Side-chain changes in a nanobody designed against CobE

The target is CobE, a cobalamin biosynthesis protein from Pseudomonas. The site on it consists of a helix, a neighbouring strand and the adjoining loops.

Target sequence: MPDPVIIAGLGCRRGCTAAELHELLEKTLEQFALPLSALDGLASSTRKRGEAGLLQLAAGLGLPLDFYTAEQLMPYESQLSEGSEFVRELTGAASVAEASALAGAVERTGRSASLLCRKRRSTAATLAIARA

Starting nanobody sequence: DVQLVESGGGLVQPGGSLRLSCAASGDIFNILLMGWYRQAPGKQRELVATIASGGDTNYADSVKGRFTISRDNAKNTVYLQMNSLRPEDTAVYYCNAIGQGRGRRLTEYWGQGTLVTVSS

This is the structural model for those sequences.
Amino acid sequence: MPDPVIIAGLGCRRGCTAAELHELLEKTLEQFALPLSALDGLASSTRKRGEAGLLQLAAGLGLPLDFYTAEQLMPYESQLSEGSEFVRELTGAASVAEASALAGAVERTGRSASLLCRKRRSTAATLAIARA
Amino acid sequence: DVQLVESGGGLVQPGGSLRLSCAASGDIFNILLMGWYRQAPGKQRELVATIASGGDTNYADSVKGRFTISRDNAKNTVYLQMNSLRPEDTAVYYCNAIGQGRGRRLTEYWGQGTLVTVSS
């Protein structure tokens, strides 16, 4: 069986720090009993390509960081939003974190992906983890 | 690999100005972020300012309104215009860059530093 590929997807507000992103990642990995070494890469939206915090996080961890266009994310956003509209209104729209994690895992493997960790939030950031 | 060379440091009186430059050379393909950090004696290195390849900037609160970061992508050079300098700005200023290396991994590069002293 091929080894699983694990991708962390990240969303953030403009100017979110690398420290906040790193803290959210560490807390989430601890909660799900995953070591940092389990991650194969990071993912986000192309709208976040200029966010220094994301770039600094990826460089500090030594991980690939891949960006996906709105068009590339749309199939995954549709999949995630098949839940009730009431739930979407309470929790917000499908997140860049979840969609980009799924997109990254599928792109790396060519296999379907599922979320290991649904969206987690901090003040300015969101994180999800996908496996394929 | 990427090499970063800072210039423009020196001694200046409080209220004065300096302009730092940092030129990147070597394997400079896909530099995504450039910036400046500083380290005062006995303190940890701290972020001063960053500029992404698309032009987005970020500043430490302590320098907002006094410092301006800019870049010239054709020359792979970043500048830090430092105005209204204060004694607490005294530090070694380090250029920093983040670029995409082999296998799409991001690598962080550091310059050797240039000393800025703000004193009467």

All structures and effects on binding described here are computed, and none has been tested experimentally. Residues are numbered sequentially along each chain, without an antibody numbering scheme.

At the start, binder Leu32 and Leu33 in CDR1 and Ile98 and Leu106 in CDR3 gather around Leu55 of the target helix, while framework Tyr37 hydrogen-bonds to target Gln56. Each mutant is made from, and compared with, the best design so far, called the working design.

Mutant 1 combines L33F and L106F. Binder Leu33 touches target Ala52, Leu55 and Gln56, and binder Leu106 lies against target Leu55, Ala58, Ala59 and Leu65. The mutant is expected to be a much weaker binder. No reliable pose emerges, possibly because one or both rings are too bulky to fit against the helix.

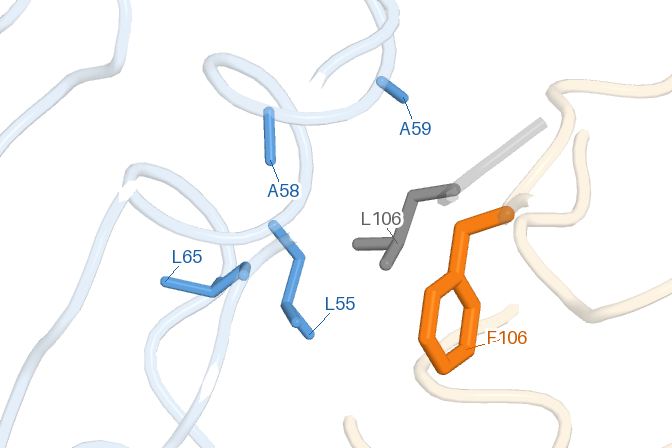
L106F is overlaid on the earlier pose near target Leu55, Ala58, Ala59 and Leu65, with the old side chain gray, the new one orange and target residues blue. In every panel, a dashed line is a polar contact in that particular model; only those that persist from model to model count as bonds in the text.

Mutant 2 carries G99A and R105F in CDR3. Binder Gly99 has no lasting target contact, while Arg105 hydrogen-bonds to the backbone of target Gly62 and rests on Pro64. The pair is predicted to improve binding and enters the working design. Phe105 covers target Gly62, Leu63 and Pro64, a loop surface that plausibly suits a flat, nonpolar ring. Contacts along the helix shift, and binder Thr57 and Asn58 gain hydrogen bonds to target Arg14. Ala99 makes no steady contact, though an indirect contribution is possible.

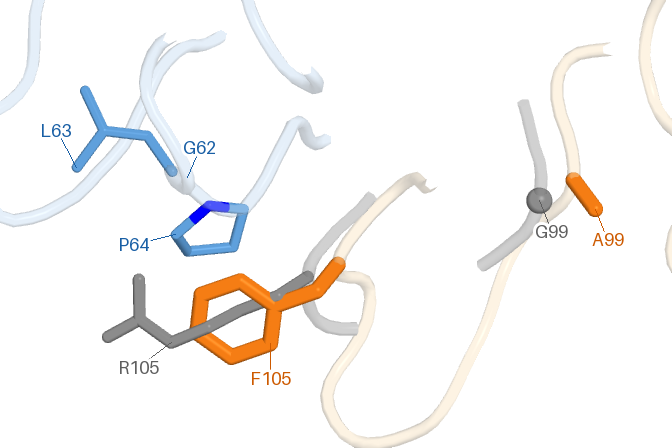
R105F and G99A are shown with target Gly62, Leu63 and Pro64.

Mutant 3 introduces L33F, R104W and L106A. Binder Leu33 and Leu106 both touch target Leu55, and binder Arg104 forms a salt bridge with target Asp66. The modelled interaction gets much weaker, and the nanobody has no dependable placement. Crowding at position 33, the lost charge and a cavity at 106 could each contribute.

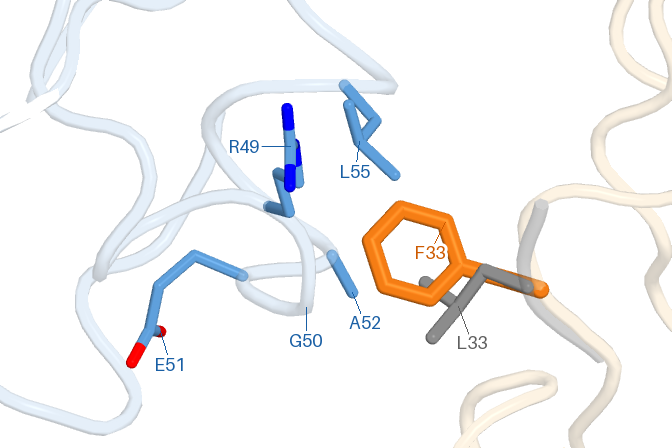
L33F is overlaid on the earlier pose beside target Gly50, Ala52 and Leu55.

Mutant 4 pairs N58Y with F105R. Binder Asn58 hydrogen-bonds to target Arg14, and binder Phe105 covers the target loop from Gly62 to Pro64. These changes are predicted to impair binding. The new tyrosine rests on target Arg14 and Gly15 without the hydrogen bond, while the arginine bonds to the Gly62 backbone but no longer covers Leu63 and Pro64. Either loss could be responsible.

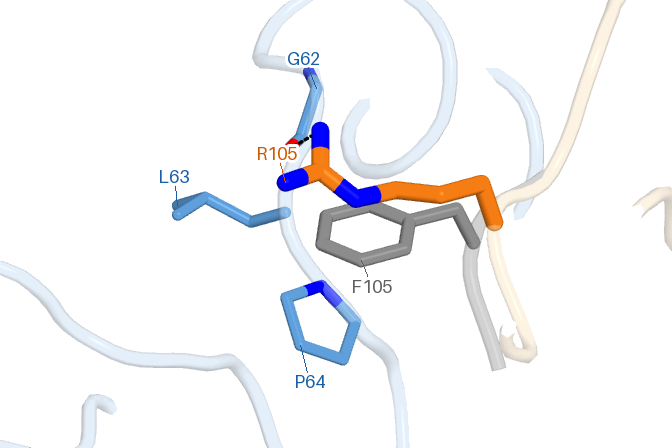
F105R is shown beside target Gly62, Leu63 and Pro64.

Mutant 5 combines R104G and F105R, replacing the binder residues that meet target Asp66 and the Gly62 to Pro64 loop. The combination is predicted to be very harmful. Gly104 has no stable contact, Arg105 reaches only target Gly62, and binder Asn58 leaves target Arg14. The larger penalty than in mutant 4, which shares F105R, suggests that the salt bridge matters.

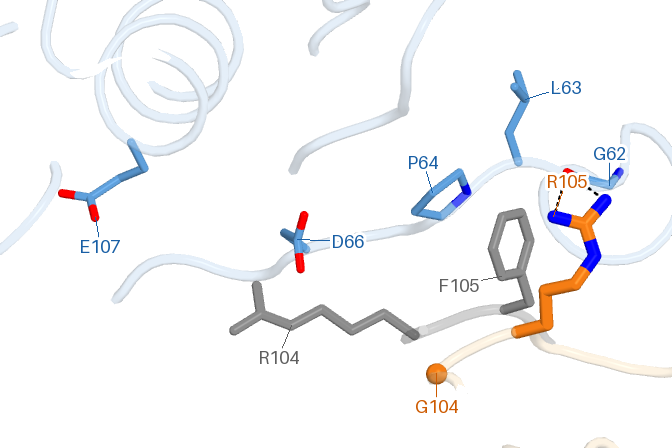
F105R and R104G are shown with target Gly62, Leu63, Pro64 and Asp66.

Mutant 6 carries G103R, L106V and E108S. Binder Gly103 grazes target Pro64, Leu106 touches target Leu55, Ala59 and Leu65, and Glu108 hydrogen-bonds to target Gln56. The mutant is expected to be a stronger binder and becomes the working design. Val106 sits against target Ala58, Ala59 and Leu65, Ser108 keeps the hydrogen bond, and Arg103 remains peripheral. New hydrogen bonds link binder Asn96 to target Gln56 and binder Gln100 to the backbone of target Leu65. The shorter valine may let CDR3 settle closer, although no single change can be credited.

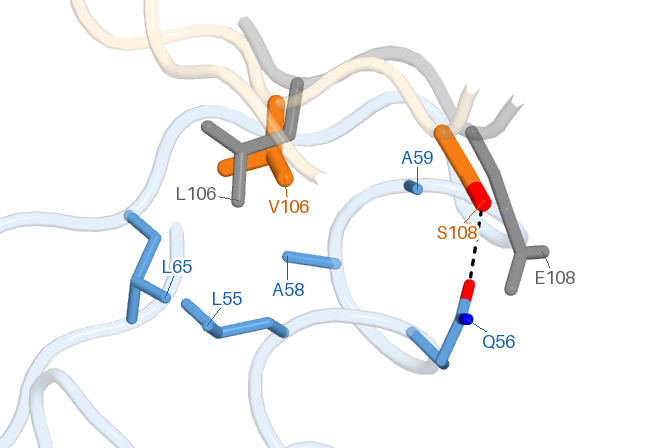
L106V and E108S are shown with target Leu55, Gln56, Ala58, Ala59 and Leu65.

Mutant 7 introduces Q100S, F105P and V106T. The original residues meet the target at the Leu65 backbone, the Pro64 loop and the patch around Ala58 and Ala59, respectively. Binding is predicted to be severely impaired, and no trustworthy pose is found. Serine may be too short for the hydrogen bond, proline may distort CDR3, and threonine would bring a hydroxyl to a nonpolar patch.

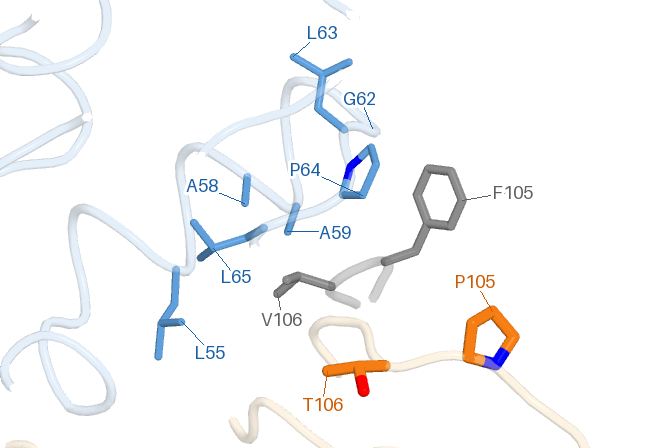
V106T and F105P are overlaid on the earlier pose near target Ala58, Ala59, Pro64 and Leu65.

Mutant 8 combines L33I and I98F. Binder Leu33 touches target Gly50, Ala52 and Leu55, and binder Ile98 touches target Leu55 and Gln56. The modelled interaction gets weaker. Both replacements keep these partners, and some packing is gained elsewhere, but binder Tyr37 and Asn96 lose their hydrogen bonds to target Gln56. The larger ring may disturb this polar network.

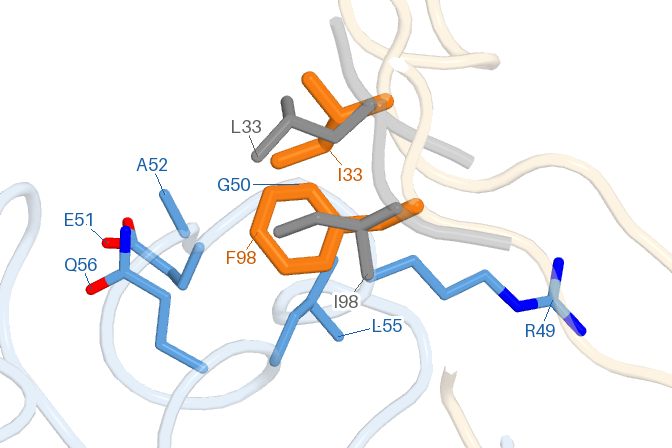
L33I and I98F are shown with target Gly50, Ala52, Leu55 and Gln56.

Mutant 9 carries L32V, N96Y and F105Y, at binder residues that respectively touch target Leu55, hydrogen-bond to Gln56 and cover the Pro64 loop. It is expected to be a far weaker binder. Tyr105 keeps the loop contacts, but Val32 hardly reaches target Leu55, and neither Tyr96 nor Ser108 hydrogen-bonds to target Gln56. These losses along the helix are a likely cause.

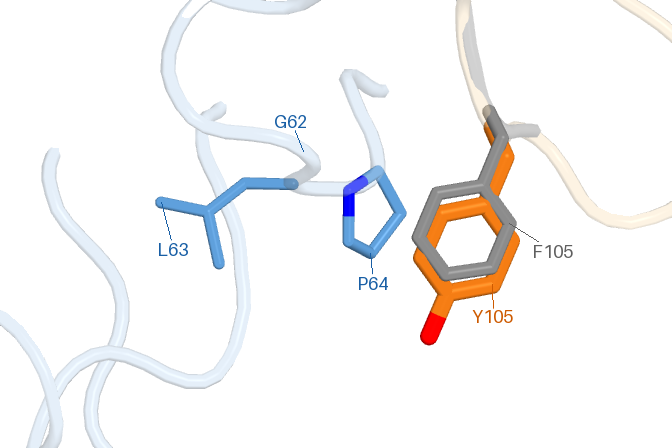
F105Y is shown against target Gly62, Leu63 and Pro64.

Mutant 10 introduces N58W, N96R and Q100I. Binder Asn58 rests on target Arg14, while binder Asn96 and Gln100 hydrogen-bond to target Gln56 and the Leu65 backbone. The set is predicted to be very harmful, leaving the pose uncertain. Isoleucine cannot form a side-chain hydrogen bond, and the other two replacements may be too large.

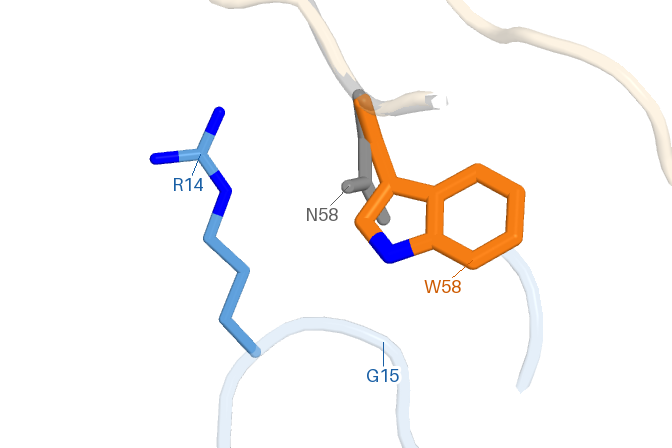
N58W is overlaid on the earlier pose beside target Arg14 and Gly15.

Mutant 11 pairs T107Y with S108E. Binder Thr107 lightly brushes target Ala59, and Ser108 hydrogen-bonds to target Gln56. The modelled interaction gets stronger, and both changes are kept. The restored Glu108 both bonds to and lies against target Gln56, although binder Asn96 loses its bond there. The longer side chain may help, but Tyr107 still only brushes the target, so the contacts do not fully explain the gain.

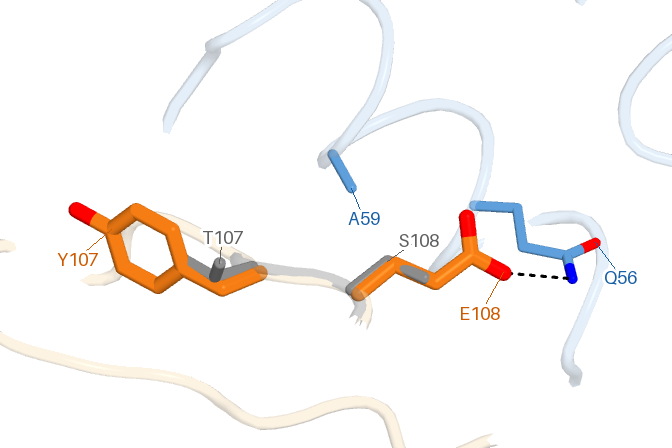
S108E and T107Y are shown with target Gln56 and Ala59.

Mutant 12 combines L33Y and F105Q. Binder Leu33 sits on target Gly50, Ala52 and Leu55, and binder Phe105 on the target's Pro64 loop. The pair is predicted to impair binding greatly, and the complex cannot be placed with confidence. A ring at 33 may again crowd the helix, while glutamine offers the loop less nonpolar surface.

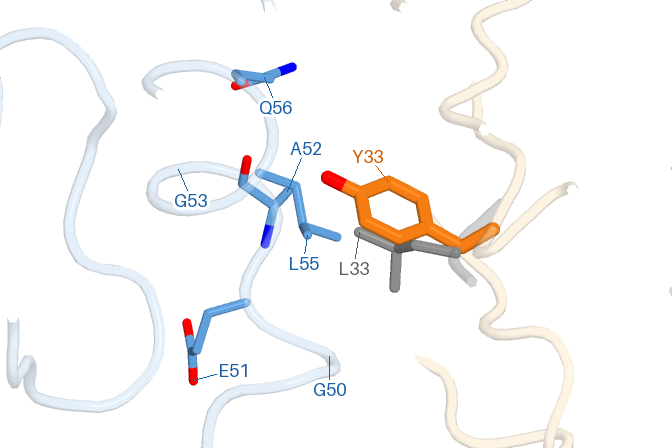
L33Y is shown near target Gly50, Ala52, Leu55 and Gln56.

Mutant 13 carries T57D, F105M and E108H. The backbone of binder Thr57 bonds to target Arg14, Phe105 covers the target's Pro64 loop, and Glu108 engages target Gln56. A much weaker binder is expected. Met105 retains the loop contacts, but Asp57 has no steady partner and His108 only grazes target Ala59. The lost hydrogen bonds probably contribute.

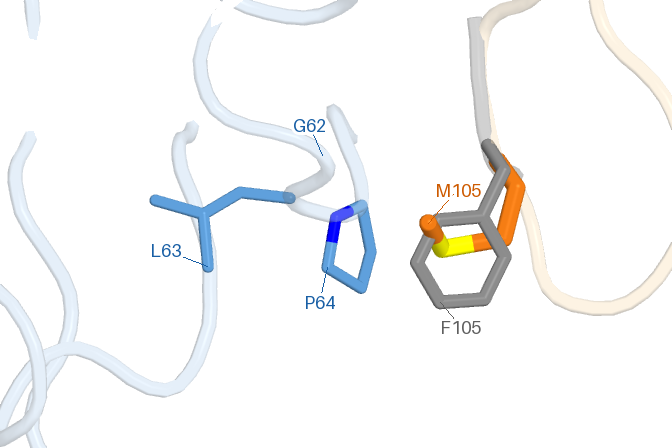
F105M is shown with target Gly62, Leu63 and Pro64.

Mutant 14 introduces L33I and N58F. Binder Leu33 touches target Gly50, Ala52 and Leu55, and binder Asn58 touches target Arg14. The changes are predicted to be harmless but of no clear benefit, and are not kept. Ile33 preserves the leucine's contacts, and Phe58 lies on target Arg14 and Gly15. This apparent tolerance of isoleucine points to I98F as the likelier problem in mutant 8.

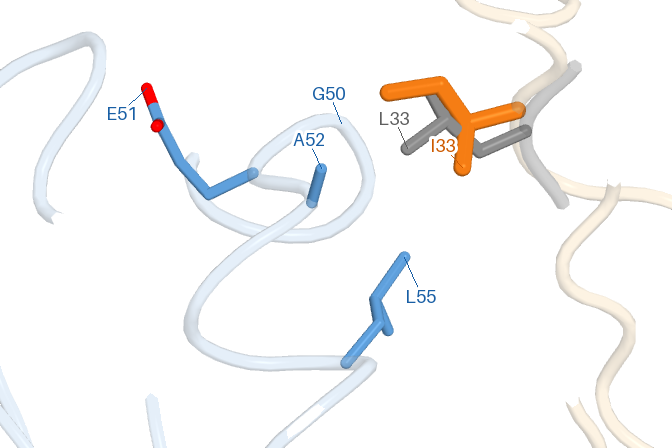
L33I is shown beside target Gly50, Glu51, Ala52 and Leu55.

Mutant 15 combines L33F, Q100P and F105L. The original residues meet the target around Leu55, at the Leu65 backbone and on the Pro64 loop, respectively. The modelled interaction gets far weaker, with no well-defined pose. Every mutant with a ring at 33 has behaved this way, which suggests limited room, although proline could also distort CDR3.

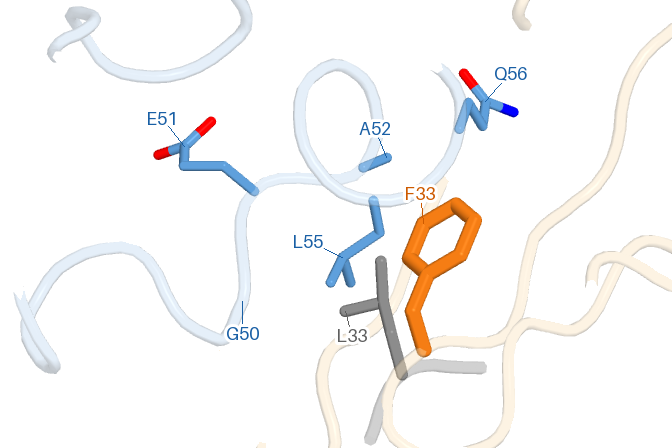
L33F is shown near target Gly50, Ala52, Leu55 and Gln56.

Mutant 16 carries R104G, F105R and Y107T. Binder Arg104 pairs its backbone with target Leu65 and its charge with Asp66, while binder Phe105 covers the target's Pro64 loop and Tyr107 skims target Ala59. The changes are predicted to be strongly harmful. Gly104 keeps only the backbone bond, Arg105 scarcely reaches target Pro64, and Thr107 stays marginal. Backbone pairing apparently cannot make up for the missing side-chain contacts.

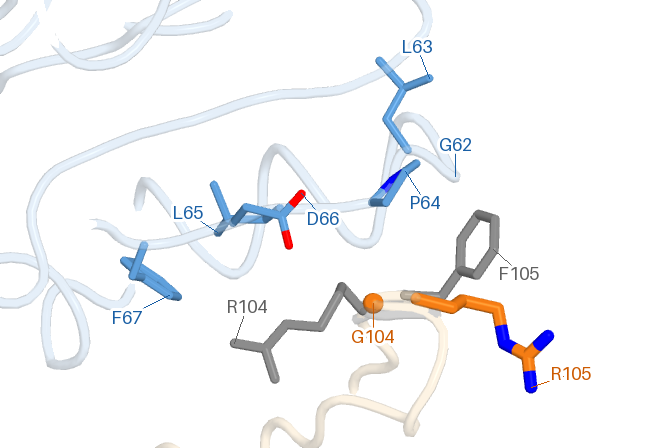
R104G and F105R are shown with target Gly62 through Phe67.

Mutant 17 pairs A52L with R104W. Binder Ala52 makes slight contact with target Gly50, and binder Arg104 engages target Leu65 and Asp66. The mutant is expected to be a much weaker binder. Trp104 keeps the backbone bond and touches target Asp66, but forms no salt bridge. Leu52 presses on target Gly50, while binder Leu32, Leu33 and Ile98 lose contacts, so displacement may add to the cost of the lost charge.

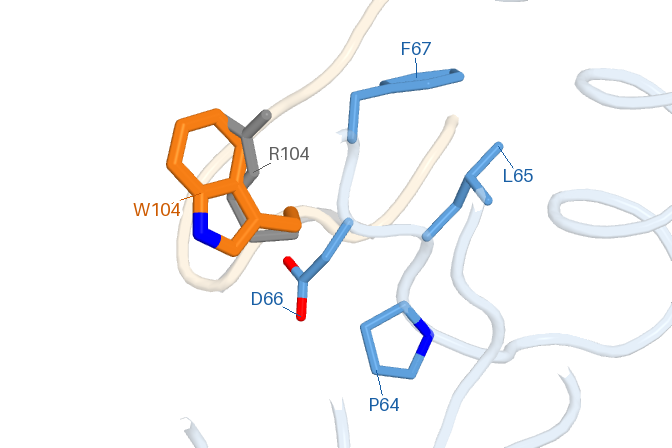
R104W is shown beside target Pro64, Leu65, Asp66 and Phe67.

Mutant 18 introduces Q100L and V106L. Binder Gln100 hydrogen-bonds to the backbone of target Leu65, and binder Val106 fits among target Leu55, Ala58, Ala59 and Leu65. The pair is predicted to impair binding severely. Leu100 has no persistent contact, and Leu106 loses target Ala58. Since earlier working designs accommodate Leu106, the missing hydrogen bond may be the larger cost.

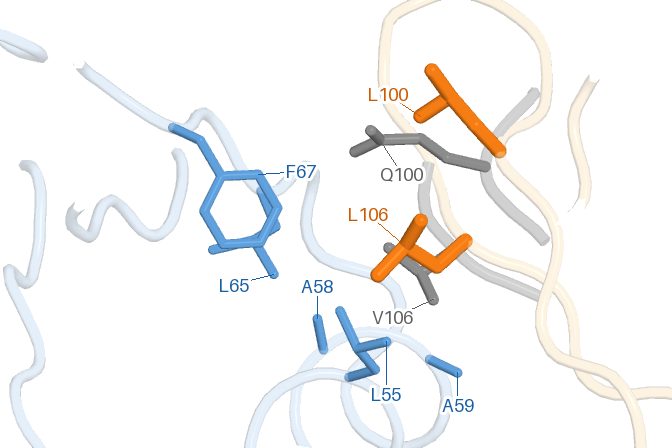
V106L and Q100L are shown with target Leu55, Ala58, Ala59, Leu65 and Phe67.

The best design overall is mutant 11, which differs from the start by G99A, G103R, R105F, L106V and T107Y. It is expected to be a much stronger binder than the starting nanobody, and its interface is predicted with confidence.

Final sequence: DVQLVESGGGLVQPGGSLRLSCAASGDIFNILLMGWYRQAPGKQRELVATIASGGDTNYADSVKGRFTISRDNAKNTVYLQMNSLRPEDTAVYYCNAIAQGRRRFVYEYWGQGTLVTVSS

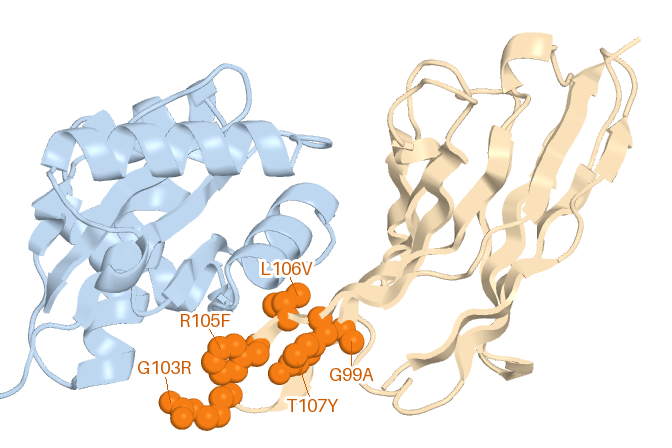
The final complex is shown with the target pale blue, the binder pale orange and side chains that differ from the start as orange spheres.

The predictions favor compact aliphatic side chains at binder positions 32, 33, 98 and 106 around target Leu55: leucine at 32, leucine or isoleucine at 33, isoleucine at 98 and valine at 106. They favor phenylalanine at binder position 105, over the target loop from Gly62 to Pro64. Around this nonpolar core they favor specific polar partners, with binder Arg104 for target Asp66, Gln100 for the backbone of target Leu65, Tyr37 and glutamate or serine at 108 for target Gln56, and the Thr57 backbone for target Arg14.

Because the changes come in groups, these preferences are inferences. With that caution, the predictions favor avoiding aromatic rings at binder positions 33, 98 and 106, bulky residues at 52 and 96, proline at 100 or 105, arginine at 105, loss of the positive charge at 104, and nonpolar replacements for Gln100.